A binder for this site on an Lrp/AsnC family transcriptional regulator from Desulfovibrionaceae faces a mixed surface. The strands expose aliphatic and aromatic side chains among histidine, lysine and glutamate, so greasy patches must be covered without leaving polar groups buried and unpaired.

The target sequence is: MAIIGIILHTLKDKTDEVRAKVEATDDMQVYGLHEEKYLVVVGEMPSETLEKRLEKWEKTDGVLAVYTTYVNVEDEQD

The starting binder is a nanobody: QVQLVESGGGLVQAGGSLRLSCAASGFTSGRAVMHWYRQAPGKEREWVAAIDSGTGRTHYADSVKGRFTISRDNAKNTVYLQMNSLKPEDTAVYYCNVEIISPGLDFGDYWGQGTQVTVSA

Folding the sequences together gives this model.
Amino acid sequence: MAIIGIILHTLKDKTDEVRAKVEATDDMQVYGLHEEKYLVVVGEMPSETLEKRLEKWEKTDGVLAVYTTYVNVEDEQD
Amino acid sequence: QVQLVESGGGLVQAGGSLRLSCAASGFTSGRAVMHWYRQAPGKEREWVAAIDSGTGRTHYADSVKGRFTISRDNAKNTVYLQMNSLKPEDTAVYYCNVEIISPGLDFGDYWGQGTQVTVSA
């Protein structure tokens, strides 16, 4: 499992809806909100699934862009 | 310093077209989302469209879908708004806005001066 830091860059009036979707996802957690539009999120997932997961978030209503801020794979073996 | 200059506004009859440009300069490294907003007299500023500089993915307000197209020329660092099938309710000052995230989580938010679009019946 990799530990992933991302920012979900949202439309300001859609941030609460996007936050609710993140909180409904059991392998992701909201760590903060910056300027009412940037959700700071940490997730734990297999590194091979990361690209598909990011694409899913990019296509989510209210999400304008997704930025990967941190990827740690030290805990992944084999 | 980041500077945004809009152009292309003017007077046009309903049903007509205009193309707005936003020339951006002074950017440091980073990923950006570029927006068009508009504000009619006596109304709140309204989001119109956005484009992610990294993926080219576009987003539109429901009121303009199918009529407006946002695009970006990477070589010129310029964002465009092609406005077709214009209606009197599209009359507003149109603003370019750039939201930048730089390495190290440095967030920027920059606005242009606006360009007037007037659509006559």

Residues are numbered sequentially along each chain, not by an antibody scheme. All structures and binding effects here are computed and would need confirming by experiment. Each trial modifies the incumbent, the best design so far.

Trial 1, p.His59Phe/p.Glu99Asp, is predicted to weaken binding greatly. In the incumbent, His59 in CDR2 hydrogen-bonds to the backbone of target Leu64, while Glu99 in CDR3 hydrogen-bonds to target His9 and forms a salt bridge with target Lys37. Phenylalanine lacks a polar side chain, and aspartate may fall short of its partners, but the variant has no reliable modelled position to confirm this.

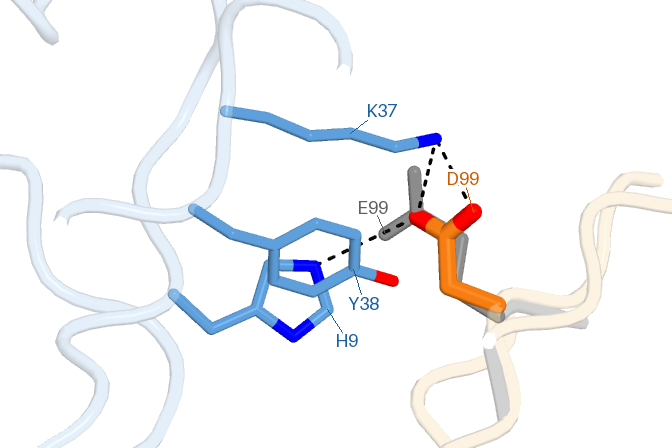
The change p.Glu99Asp is shown near target His9, Lys37 and Tyr38, with the old side chain gray, the new one orange and target residues blue. Dashes in these pictures mark polar contacts in a single prediction; some don't hold up in repeat predictions, and the text doesn't count them.

Trial 2, p.His59Met/p.Glu99Arg, underperforms severely in silico, again with uncertain placement. Methionine cannot replace the histidine's hydrogen bond, and arginine would face target Lys37 with a like charge. Either could be responsible.

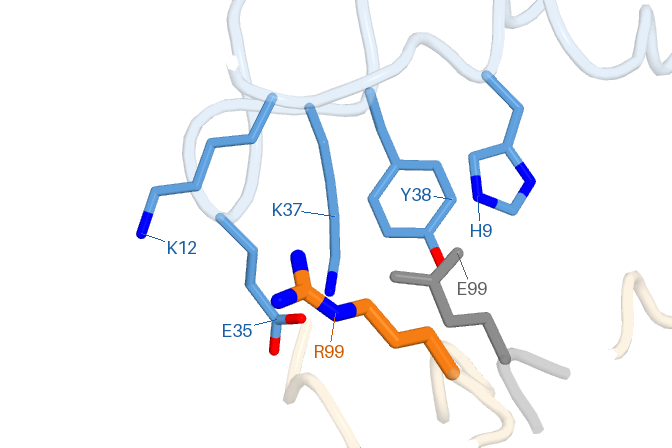
The change p.Glu99Arg is overlaid on the earlier pose, near target His9, Lys12, Glu35, Lys37 and Tyr38.

For trial 3, p.Arg31Tyr/p.Ala50Met, the predicted effect is strongly negative. Binder Arg31 in CDR1 originally rests against target Tyr67, and Ala50 in CDR2 grazes target Leu64. A rigid ring or a longer side chain may fit poorly here, although no dependable complex emerges.

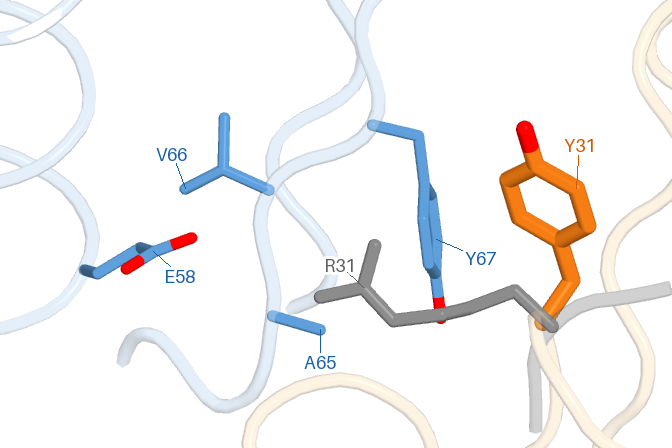
The change p.Arg31Tyr is overlaid on the earlier pose, near target Glu58, Ala65, Val66 and Tyr67.

Trial 4 introduces p.Arg57His/p.Asp109Tyr and underperforms by a wide margin in silico. Histidine preserves the CDR2 contact with target Glu58, but tyrosine in CDR3 gives up the salt bridge to target Lys37. Losing that pairing probably outweighs any relief from removing a negative charge near target Glu35.

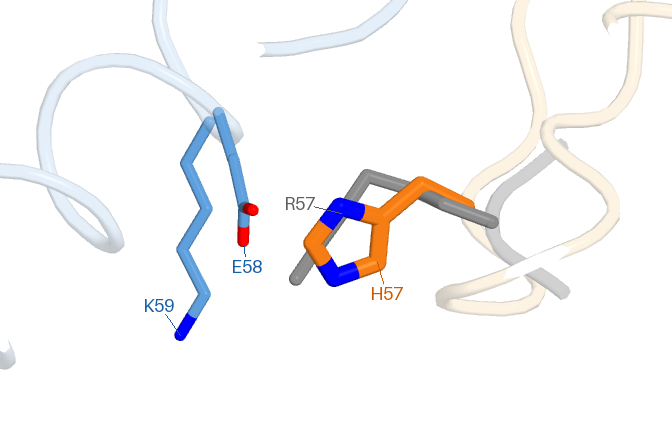
The change p.Arg57His appears beside target Glu58 and Lys59.

In trial 5, p.Val33Ala/p.Ile101Thr is predicted to weaken binding sharply. The incumbent's Val33 in CDR1 sits against target His9 and Leu64, and its Ile101 in CDR3 against target Ile7 and Tyr67. Both replacements remove nonpolar surface, which may explain why the variant cannot be placed confidently.

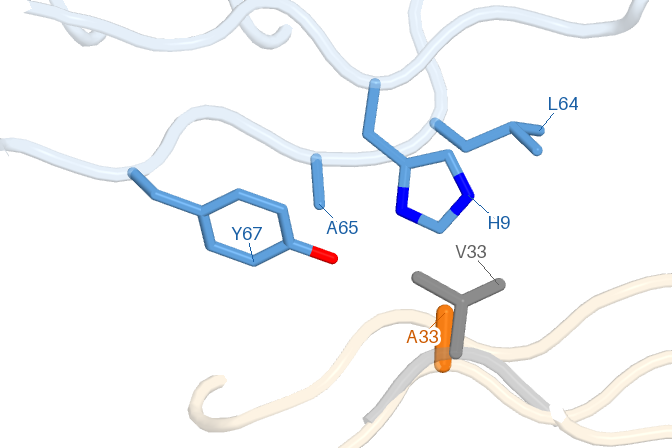
The change p.Val33Ala is overlaid on the earlier pose, near target His9, Leu64, Ala65 and Tyr67.

Trial 6, p.Arg31Glu/p.Phe107Ser, has a large negative predicted effect. It reverses the charge beside target Tyr67 and removes a CDR3 ring that contacts target Ile7, His34 and Tyr38. With no trustworthy arrangement of the complex, the cause remains open.

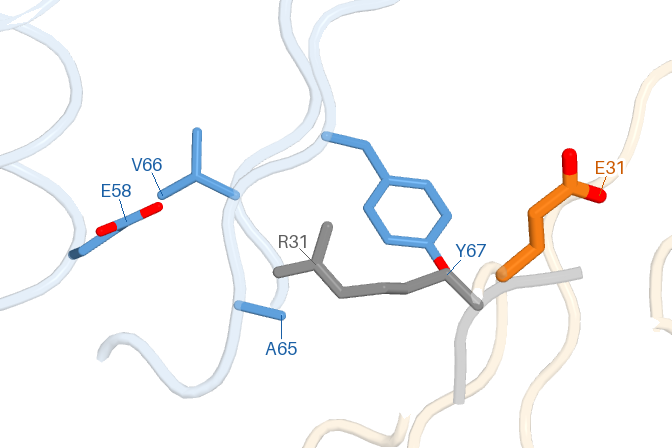
The change p.Arg31Glu appears with target Glu58, Ala65, Val66 and Tyr67.

Trial 7, p.Thr55Asn/p.Phe107Leu, underperforms in silico. Binder position 55 in CDR2 only brushes target Glu58 in either form. Leu107 keeps contact with target Tyr38 but exchanges Ile7 and His34 for Glu35, plausibly a poorer partner for a hydrocarbon side chain.

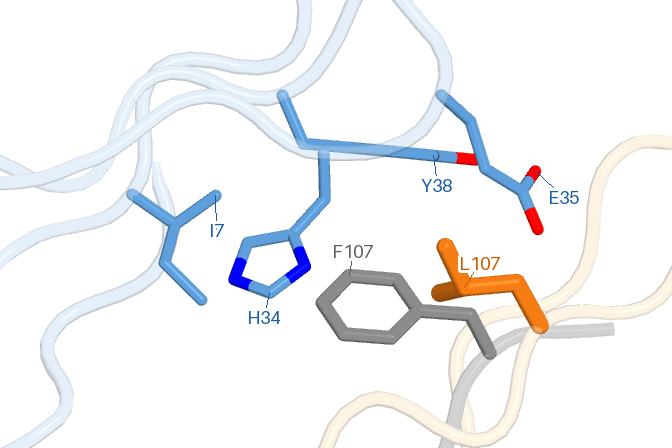
The change p.Phe107Leu appears among target Ile7, His34, Glu35 and Tyr38.

With p.Val33Pro/p.Arg57Ser, trial 8 is predicted to weaken binding substantially. Proline may distort the binder backbone facing target His9 and Leu64, and serine may not reach target Glu58 as arginine does. The modelled placement is too uncertain to tell.

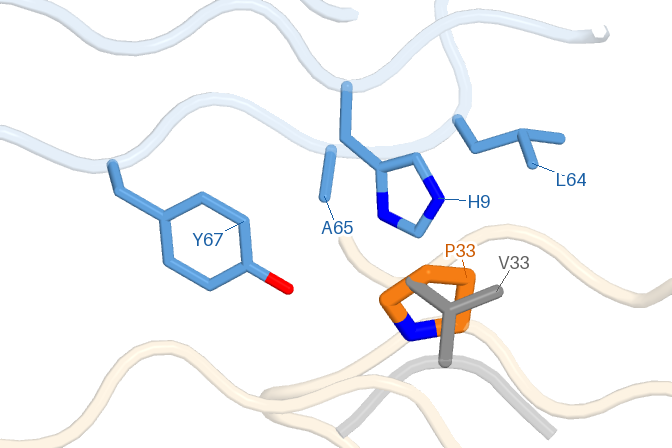
The change p.Val33Pro appears near target His9, Leu64, Ala65 and Tyr67.

For trial 9, p.His59Ile/p.Ile101Phe, the predicted effect is negative. Binder Phe101 retains the contacts with target Ile7 and Tyr67. Binder Ile59 still touches target Leu64 but cannot hydrogen-bond to its backbone, making this the likelier source of the loss.

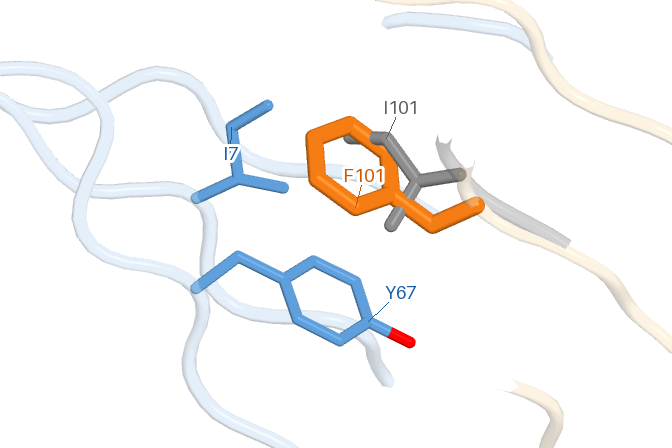
The change p.Ile101Phe appears beside target Ile7 and Tyr67.

Trial 10, p.Asp52Asn/p.Ile101Phe, outperforms the starting design in silico, and both changes enter the incumbent. In CDR2, Asp52 lies against target Ala65, whereas Asn52 hydrogen-bonds to the backbone of target Leu64; an amide can donate a hydrogen bond where a carboxylate cannot. Binder Phe101 spans target Ile7, Tyr67 and Thr69, while binder Phe107 trades target Ile7 for Glu35. The contrast with trial 9 suggests that the accompanying CDR2 change matters, although neither change is tested alone.

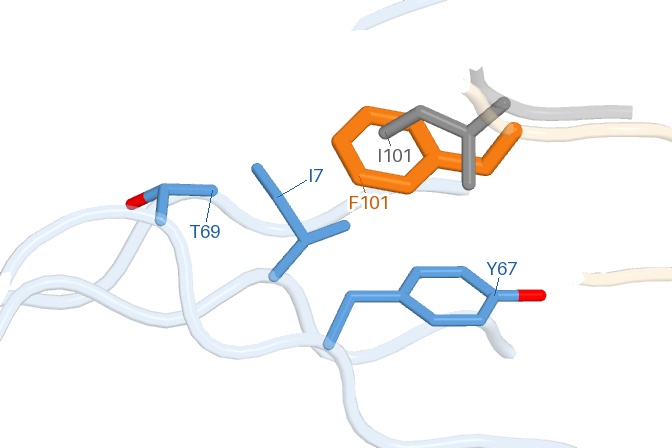
The change p.Ile101Phe appears with target Ile7, Tyr67 and Thr69.

Trial 11, p.Leu105Gly/p.Phe107Pro, is predicted to strengthen binding, and both changes are carried forward. Binder position 105 loses its contact with target Ile7, and position 107, formerly against target His34, Glu35 and Tyr38, now only skims Glu35. Such losses do not explain an improvement. However, binder Phe101 gains contact with target Tyr38, so flexible glycine and constrained proline may reshape CDR3 in a way that seats this ring better.

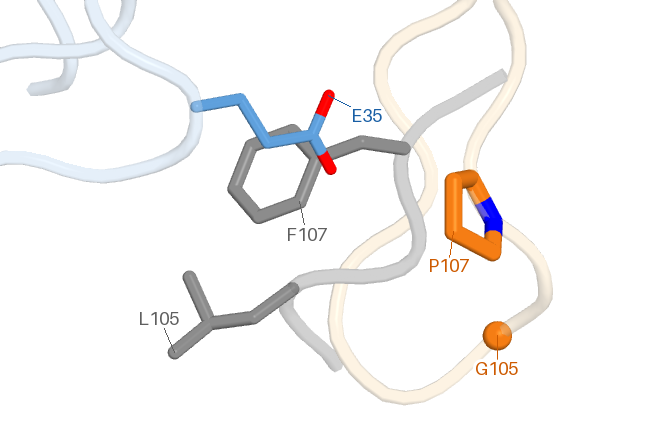
The changes p.Leu105Gly/p.Phe107Pro appear with target Glu35, the old binder overlaid on the new pose.

Trial 12, p.Ser29Tyr/p.Phe101Val, greatly underperforms the new incumbent in silico. Binder position 29 in CDR1 makes no lasting contact before or after. Val101 keeps target Tyr67 but loses Ile7 and Tyr38, and the incumbent's hydrogen bond from Arg31 to the backbone of target Thr68 disappears. Valine seems too small to span the patch.

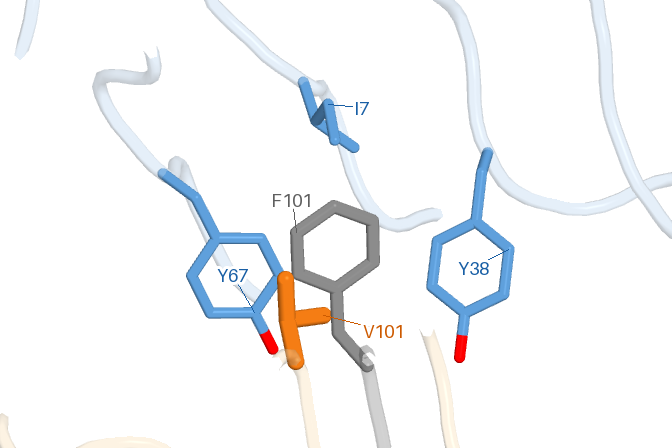
The change p.Phe101Val appears beside target Ile7, Tyr38 and Tyr67.

In trial 13, p.Phe101Val/p.Asp109Ser has a strongly negative predicted effect. Valine reaches target Tyr38 and Tyr67 but again misses Ile7. Serine forfeits the salt bridges that binder Asp109 now makes with target Lys12 and Lys37, so both packing and charge pairing probably suffer.

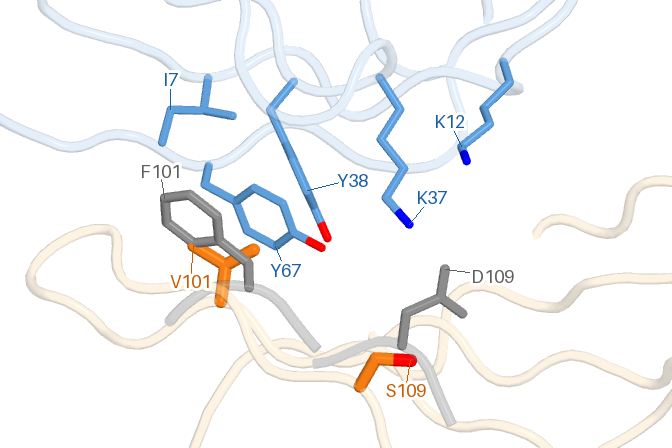
The changes p.Phe101Val/p.Asp109Ser appear with target Ile7, Lys12, Lys37, Tyr38 and Tyr67.

Trial 14, p.Phe101Val/p.Gly108Ser, is predicted to weaken binding greatly. Binder position 108 has no persistent target contact in either form, but Val101 misses target Ile7, and binder Asp109 loses its bridge to target Lys37. Valine accompanies a large loss with each of three different partners, which points to the missing ring as the common cause.

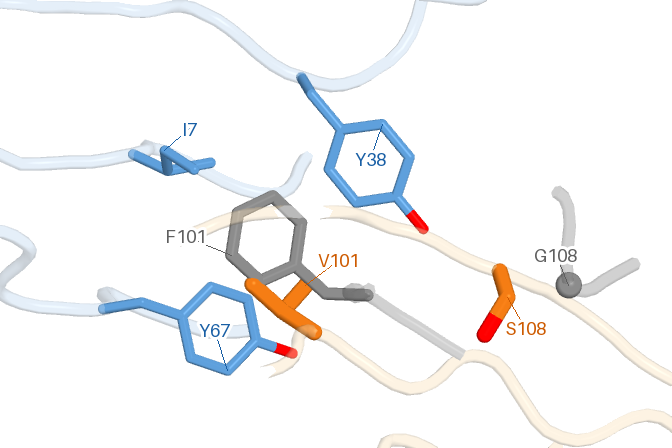
The change p.Phe101Val, made with p.Gly108Ser, appears near target Ile7, Tyr38 and Tyr67.

For trial 15, p.Asn52Asp/p.Arg57Lys, the predicted effect is negative. Binder Lys57 settles against target Glu58, and binder His59 regains a hydrogen bond to the backbone of target Leu64. Yet Asp52 loses the amide's bond to that same residue, and binder Arg31 loses its bond to target Thr68. This supports a role for Asn52 without isolating it.

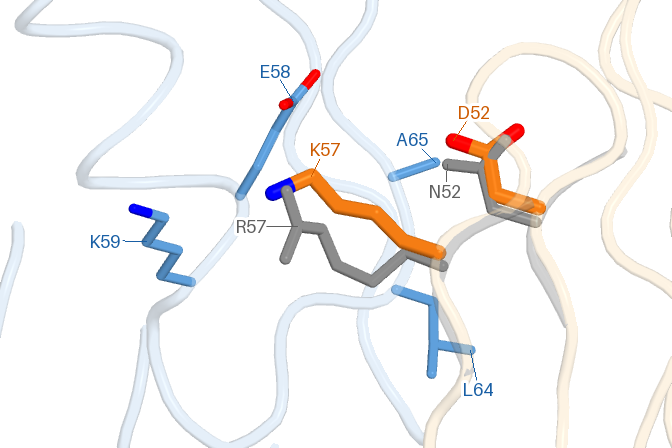
The changes p.Asn52Asp/p.Arg57Lys appear with target Glu58, Lys59, Leu64 and Ala65.

Trial 16, p.Arg31Lys/p.Ala32Ile, underperforms in silico. Lysine preserves the charge and the contact with target Tyr67, but not the hydrogen bond to the backbone of target Thr68. Binder position 32 loses only a glancing contact with Tyr67. Arginine's longer reach and guanidinium group may therefore matter beyond its charge.

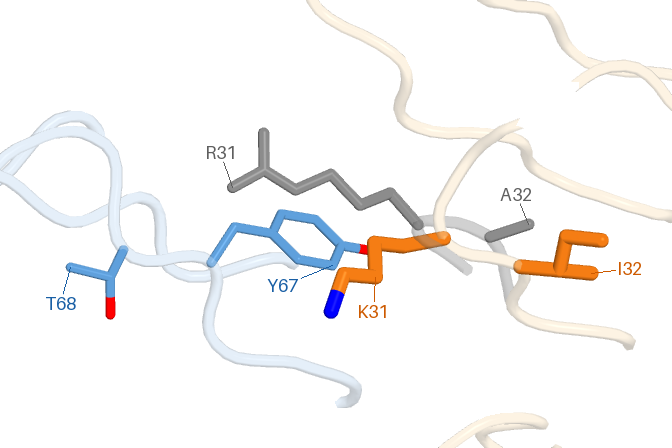
The changes p.Arg31Lys/p.Ala32Ile appear beside target Tyr67 and Thr68.

The best design overall comes from trial 11 and carries p.Asp52Asn/p.Ile101Phe/p.Leu105Gly/p.Phe107Pro. It outperforms the start in silico, with a confidently modelled interface.

Its sequence is: QVQLVESGGGLVQAGGSLRLSCAASGFTSGRAVMHWYRQAPGKEREWVAAINSGTGRTHYADSVKGRFTISRDNAKNTVYLQMNSLKPEDTAVYYCNVEIFSPGGDPGDYWGQGTQVTVSA

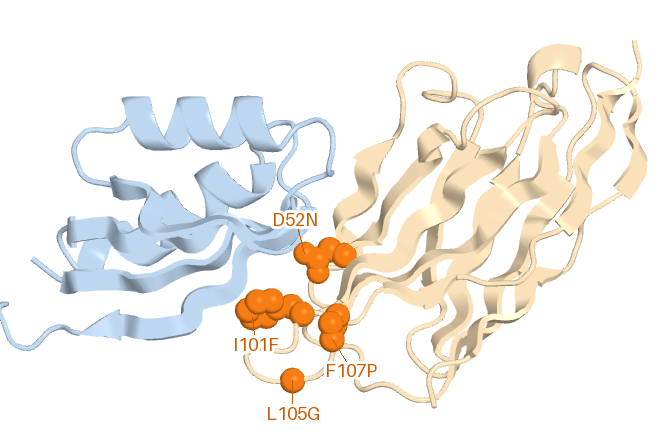
The whole complex shows the target in pale blue and the binder in pale orange, with side chains that differ from the start as orange spheres.

The predictions favor a nonpolar core with well-matched polar partners around it. A large aromatic side chain at binder position 101 covers target Ile7, Tyr38 and Tyr67, in a loop carrying Gly105 and Pro107. Binder Val33 and His59 lie against target Leu64, and framework Trp47 against target Leu11. Arginine at binder position 31 and asparagine at 52 hydrogen-bond to the target backbone. Binder Glu99 pairs with target His9 and Lys37, and binder Asp109 with target Lys12 and Lys37.

Because the changes come in pairs, individual preferences remain inferences. Within that limit, the predictions favor keeping both acids, and they argue against shrinking binder positions 33 or 101, placing proline at 33, making 59 nonpolar, or replacing the side chains that bond to the target backbone.